# Mutations in a minibinder against a PD(D/E)XK endonuclease domain

The binder covered a patch of strands and loops on a PD(D/E)XK endonuclease domain-containing protein from Salibacterium. This surface combined exposed hydrophobic side chains, a glycine-rich loop and several arginines. All structures, and all verdicts on binding, came from computation rather than measurement.

Target: MAHKTAITGEVSELTVDRILLANGWQVSKPVVAEAYDRVVIDPANERRLKAQIKTMRVREDRDGALVIPATKGNGSPYTAEDCDLMIGVLGETIYVTETRGILEYWSDETTASQRWVSMEMPRPAGEMLVH

Starting binder: MDELMRSLVEFLERAYRGSRFAALEGLLERAKRAESIEGFIRELEEEAERMKASGADEADPDGWNQLMSVLSFAEEIKKEGLTADELIEFFQ

Structure prediction before any mutation:
């Protein structure tokens, strides 16, 4: 159980790395354990931001709401002193929101890409259907 | 207060110490006055419905997120019979 949970977390981190890099972000990992998983640089503004990465949950019992968990191992939330961003991973999509010291970040399924910055692997140019 | 409700209160006390977020403080105080986990869940569900009906969830998204989080934690405690320590582990 603990081994499988650690693998899932590592897969989520690697998924974020892959998607961010493919979208032009710079990604660095701290040598020693920190309250954040990565330092990232947004290509749009060159801001250096500390990011915590979490596997998202889907609440089917709540109309498919998407949830980025943000509770630390001691029960307290990640704060802006811990990290600047919470990054949630759901399959092949990542969602980015600013850390605001709350226990979880919720969005409904249909507005998550409007409320949070969303990213996927870029599509090859010849596959777009709409011009 | 029933045993499951005590577990939720213990968890919220730990979370409040770490965040000091105003919406969580209010939820903690309400939880301390609740007699049963089932009654508290019903109270929070009714509030969530009122917030959606009035648009308050859009006006205060962080407050909405905290309400839904506490409701979610309460639901898992009721469903699984979790202690505060088990709840923390469950949501990691």
């Amino acid at each position: 159980m603990a081994h499988k949970t650690a693998i899932t977390g590592e897969v989520s981190e690697l998924t974020v790395d892959r998607i961010l890099l493919a979208n032009g972000w710079q990604v660095s990992k701290p040598v020693v354990a920190e309250a954040y998983d990565r330092v990232v640089i947004d290509p749009a503004n060159e801001r250096r931001l500390k990011a915590q990465i979490k596997t998202m949950r889907v609440r089917e019992d709540r109309d498919g709401a998407l949830v980025i968990p943000a509770t630390k191992g001691n029960g307290s939330p990640y704060t802006a002193e811990d990290c600047d961003l919470m990054i949630g991973v759901l399959g092949e999509t990542i969602y980015v929101t600013e850390t605001r010291g709350i226990l979880e970040y919720w969005s409904d399924e249909t507005t998550a890409s409007q409320r949070w910055v969303s990213m996927e692997m870029p599509r090859p140019a010849g596959e777009m259907l709409v011009h | 207060m029933d045993e499951l409700m005590r577990s939720l209160v213990e968890f919220l006390e730990r979370a409040y110490r770490g965040s000091r977020f105003a919406a969580l403080e209010g939820l903690l105080e309400r939880a301390k006055r609740a007699e049963s986990i089932e009654g508290f869940i019903r109270e929070l569900e009714e509030e969530a419905e009122r917030m959606k009906a009035s648009g308050a969830d859009e006006a205060d998204p962080d407050g909405w997120n905290q309400l839904m989080s506490v409701l979610s934690f309460a639901e898992e405690i009721k469903k699984e019979g979790l202690t505060a320590d088990e709840l923390i582990e469950f949501f990691q």

Each round mutated the reference, the best binder so far, and was compared with it.

## Round 1: tyrosine in place of Arg14, glutamate in place of Asp62

Together, these mutations were predicted to weaken binding. Position 14, in helix 1, only grazed the target with either residue. In helix 4, Glu62 kept the salt bridge to target Arg100 but lost aspartate's contact with target Ile102. Neither mutation was tested alone, and both were dropped.

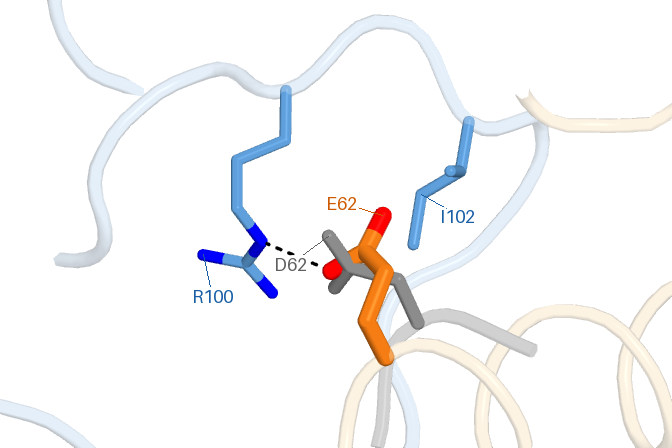
Glutamate in place of Asp62 near target Arg100 and Ile102, with the old side chain gray, the new one orange and target residues blue. The close-ups each come from a single predicted structure, whose polar contacts are dashed; some don't hold up in repeat predictions, and the text doesn't count them.

## Round 2: leucine in place of Pro61

Predicted affinity increased. Pro61, in helix 4, had made no stable contact, whereas leucine rested against target Arg115, probably using the nonpolar stretch of the arginine side chain. This design became the reference.

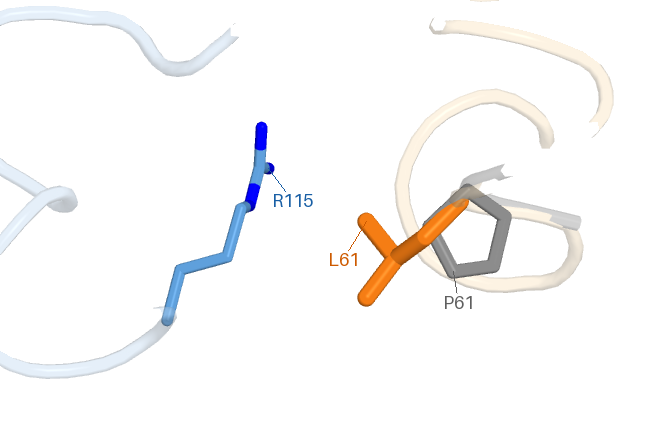
Leucine in place of Pro61, with target Arg115.

## Round 3: glutamate in place of Asn65

Predicted affinity was essentially unchanged. Like asparagine, this helix 4 glutamate touched target Ile102, Tyr105 and Trp106 and hydrogen-bonded to the Trp106 backbone. An added salt bridge to target Arg100 brought no net benefit, and Asn65 stayed.

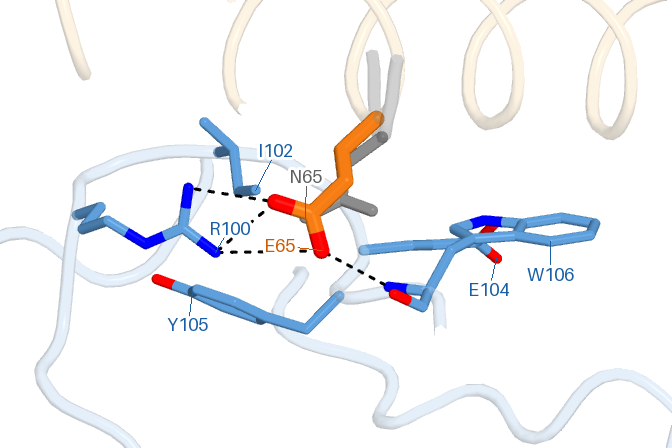
Glutamate in place of Asn65, with target Arg100, Ile102, Tyr105 and Trp106.

## Round 4: asparagine in place of Ser72

The variant matched the reference in silico. Asparagine preserved this helix 4 position's hydrogen bond to target Arg59 and contact with target Trp106. It also bonded to target Glu104, but binder Ser69 shifted its own bond to that residue's backbone, perhaps offsetting the gain. Serine was retained.

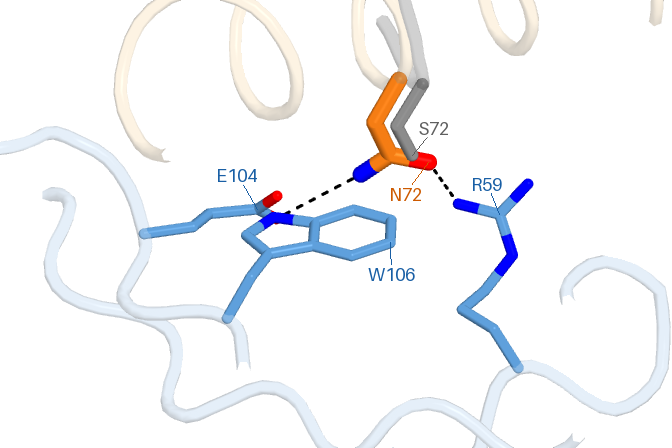
Asparagine in place of Ser72, with target Arg59, Glu104 and Trp106.

## Round 5: valine in place of Gln66

This mutation was predicted to leave binding about the same. Valine, in helix 4, still met target Ile102 but could not reproduce glutamine's hydrogen bond to the backbone of target Leu103, suggesting that the bond was dispensable. The reference stood.

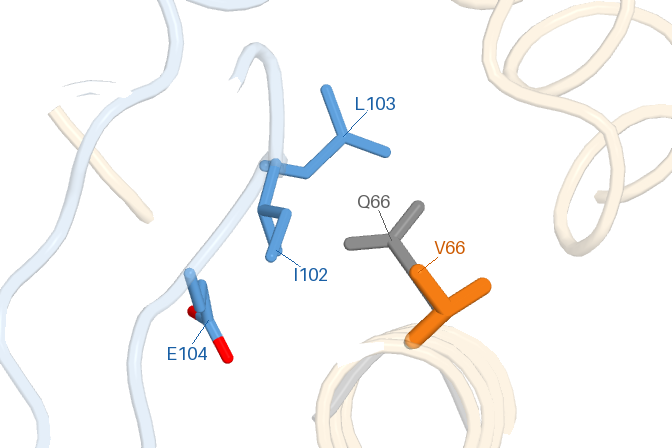
Valine in place of Gln66, with target Ile102 and Leu103.

## Round 6: leucine in place of Ala15

Predicted affinity decreased sharply, and the binder could not be placed reliably on the target. Ala15, in helix 1, had sat against target Leu103, where a larger side chain probably lacked room. The mutation was rejected.

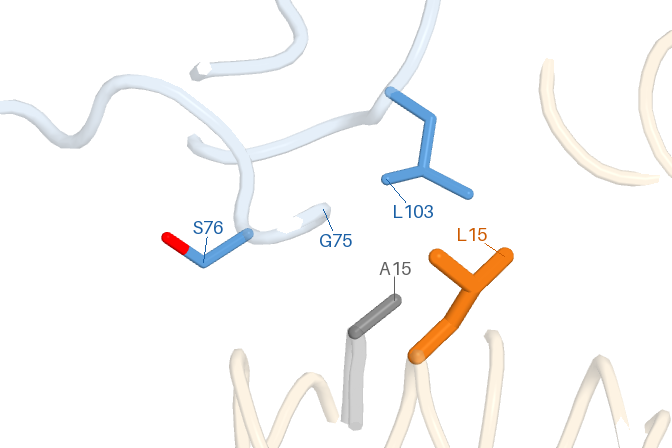
Leucine in place of Ala15, with target Gly75, Ser76 and Leu103.

## Round 7: arginine in place of Met68, glycine in place of Ser72

The pair underperformed by a wide margin in silico and was discarded. Arg68, in helix 4, kept methionine's contact with target Trp106 but brought positive charge near target Arg62, whose salt bridge to binder Glu45 disappeared. Gly72 lost serine's contacts with target Arg59 and Trp106. Repulsion, lost contacts or a looser helix could each have contributed.

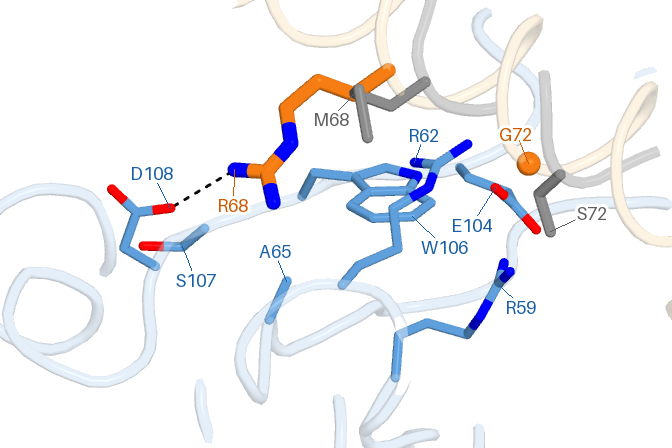
Arginine in place of Met68 and glycine in place of Ser72, with target Arg59, Arg62, Glu104 and Trp106.

## Round 8: asparagine in place of Gln66

Predicted affinity held roughly steady. Like valine, the shorter amide touched target Ile102 without bonding to the backbone of target Leu103, again suggesting a tolerant position. It was not adopted.

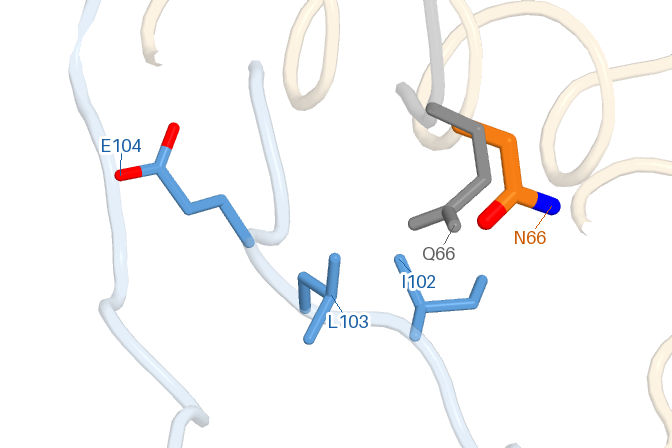
Asparagine in place of Gln66, with target Ile102 and Leu103.

## Round 9: methionine in place of Leu61

The two designs performed comparably in silico. Methionine lay against target Arg115 as leucine had, so either long nonpolar side chain appeared adequate. Leu61 remained.

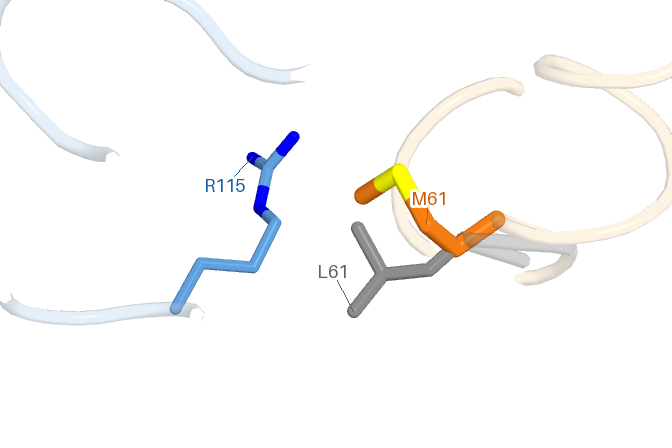
Methionine in place of Leu61, with target Arg115.

## Round 10: asparagine in place of Ile88

Little change in binding was predicted. Ile88, in helix 5, had covered target Gly73 and Gly75, while asparagine reached only Gly75. This loop contact apparently did not require a hydrophobic residue. The reference was kept.

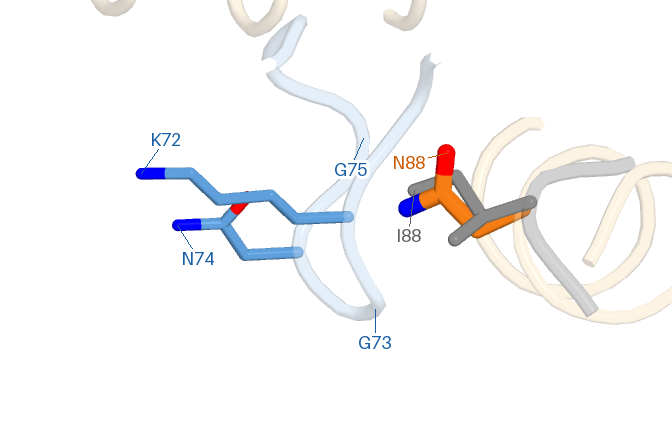
Asparagine in place of Ile88, with target Gly73 and Gly75.

## Round 11: aspartate in place of Ala15

This mutation was predicted to weaken binding greatly, and no dependable binding arrangement emerged. Burying a charge against target Leu103 would be costly, but leucine had also fared poorly, making limited space the simplest shared explanation. Alanine stayed.

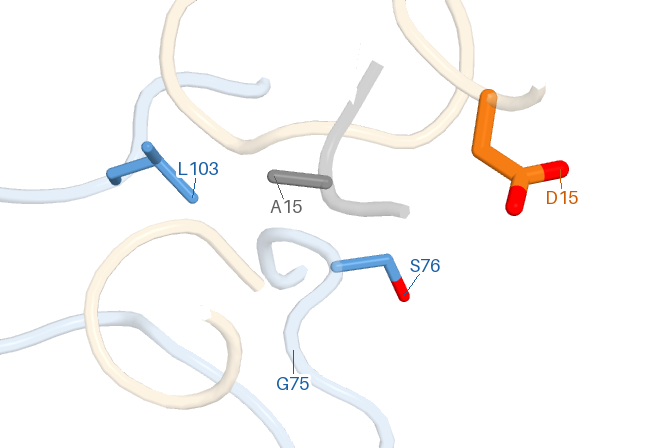
Aspartate in place of Ala15, laid onto the earlier design's pose, with target Gly75, Ser76 and Leu103.

## Round 12: arginine in place of Asn65, isoleucine in place of Glu75

Predicted affinity decreased steeply, and the binder's position became uncertain. Arginine put a long, positive side chain where Asn65 had bonded to the backbone of target Trp106, near target Arg100. Isoleucine removed the helix 4 carboxylate that had paired with target Arg59 and Arg62. Either could have been responsible, and neither was kept.

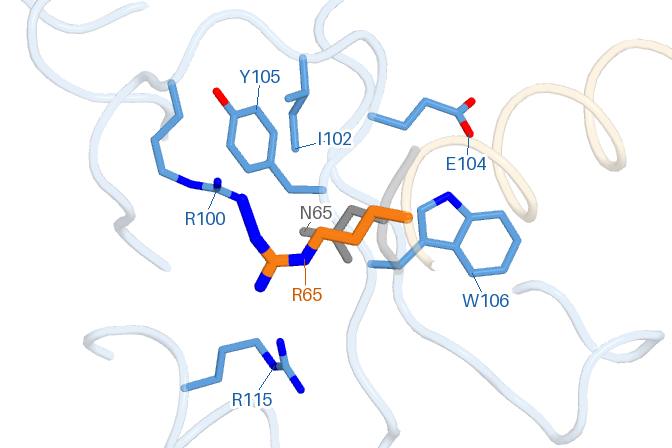
Arginine in place of Asn65, with target Arg100, Ile102, Tyr105 and Trp106.

## Round 13: proline in place of Ser72

The variant severely underperformed in silico, yielding no trustworthy complex. Proline could not supply the hydrogen bond to target Arg59 that serine and asparagine had made, and it probably distorted helix 4. It was rejected.

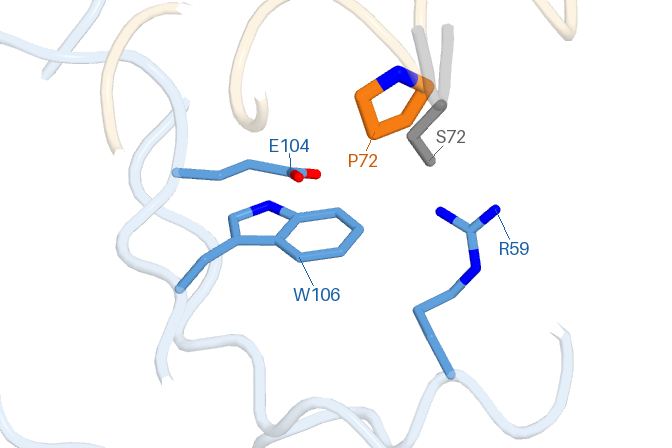
Proline in place of Ser72, with target Arg59, Glu104 and Trp106.

## Round 14: methionine in place of Phe21

This mutation was predicted to strengthen binding. From its loop, Phe21 had contacted target Ile102, and methionine reached target Gly101 as well. Binder Phe11 also gained contacts with target Gly75 and Leu103, suggesting that the flexible side chain let helix 1 settle closer. This design became the reference.

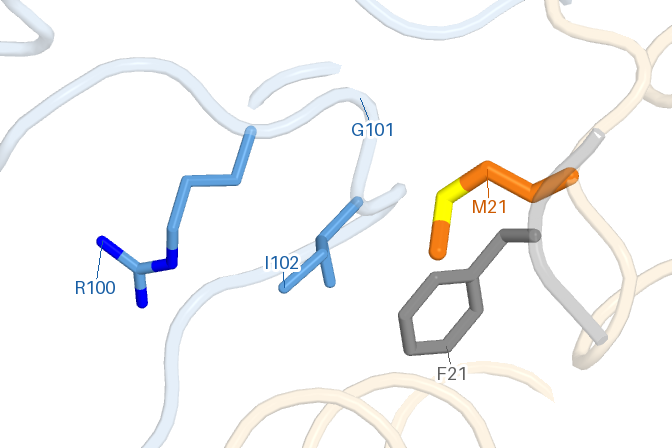
Methionine in place of Phe21, with target Gly101 and Ile102.

## Round 15: arginine in place of Gln92

Predicted affinity stayed about level. The binder's terminal glutamine had hydrogen-bonded to the backbone of target Lys72, whereas arginine merely brushed target Thr5. That bond apparently mattered little, and the reference was unchanged.

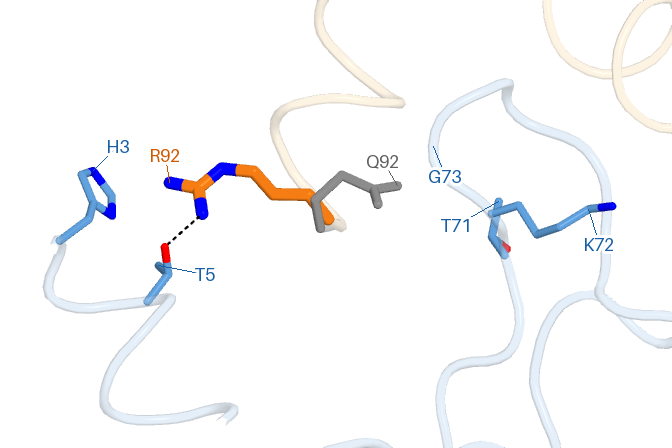
Arginine in place of Gln92, with target Thr5 and Lys72.

## Round 16: asparagine in place of Ser19, methionine in place of Gln66

The pair substantially outperformed the reference in silico and was carried forward. The new side chains themselves explained little: Asn19, in a loop, gave up serine's contact with target Pro77 and skimmed target Gly101, while Met66 lost target Leu103 and only grazed Ile102.

Binder Tyr16, however, now lay against target Pro77 and Ile102 and hydrogen-bonded to the Leu103 backbone, taking over roles of both replaced residues. This rearrangement plausibly produced the gain, although neither mutation could be credited alone.

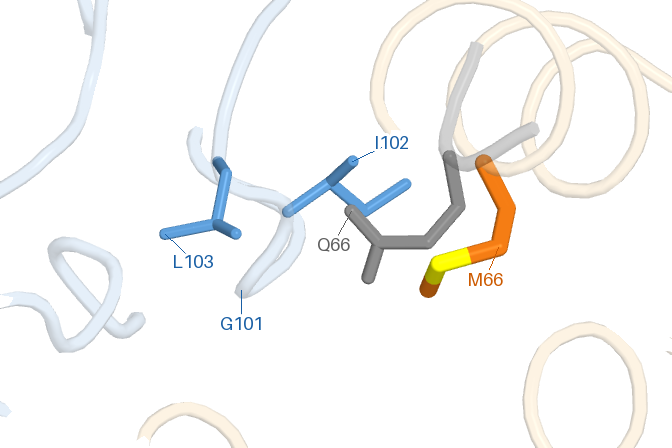
Methionine in place of Gln66, with target Gly101, Ile102 and Leu103.

## The resulting design

The round 16 design was the best overall, carrying Asn19, Met21, Leu61 and Met66. Its interface was modelled with confidence, and its predicted affinity far exceeded that of the starting binder.

Final binder: MDELMRSLVEFLERAYRGNRMAALEGLLERAKRAESIEGFIRELEEEAERMKASGADEADLDGWNMLMSVLSFAEEIKKEGLTADELIEFFQ

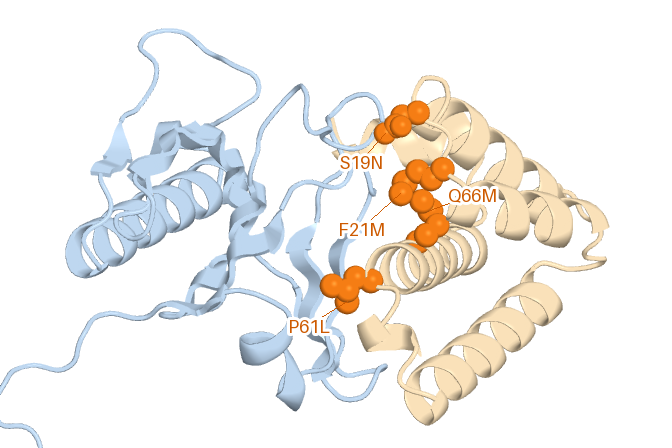
The whole final complex, with the target pale blue, the binder pale orange and side chains that differ from the start as orange spheres.

## What the predictions favored

The predictions favored nonpolar cover for target Ile102 and Leu103, supplied by binder Phe11, Ala15, Tyr16, Met21 and Phe73, with Tyr16 also bonding to the target backbone. Along helix 4, they favored leucine or methionine at 61 against target Arg115, asparagine or glutamate at 65 for the backbone of target Trp106, and a small polar residue at 72 near target Arg59 and Glu104. Acidic binder residues, including Glu45, Asp62 and Glu75, complemented the target's arginines. Binder positions 66, 88 and 92 tolerated the substitutions tried.

The predictions argued against bulk or charge at binder position 15 and proline at 72. Arginine at 65 or 68, glycine at 72 and loss of Glu75 also looked unfavorable, though each was tested only as part of a pair.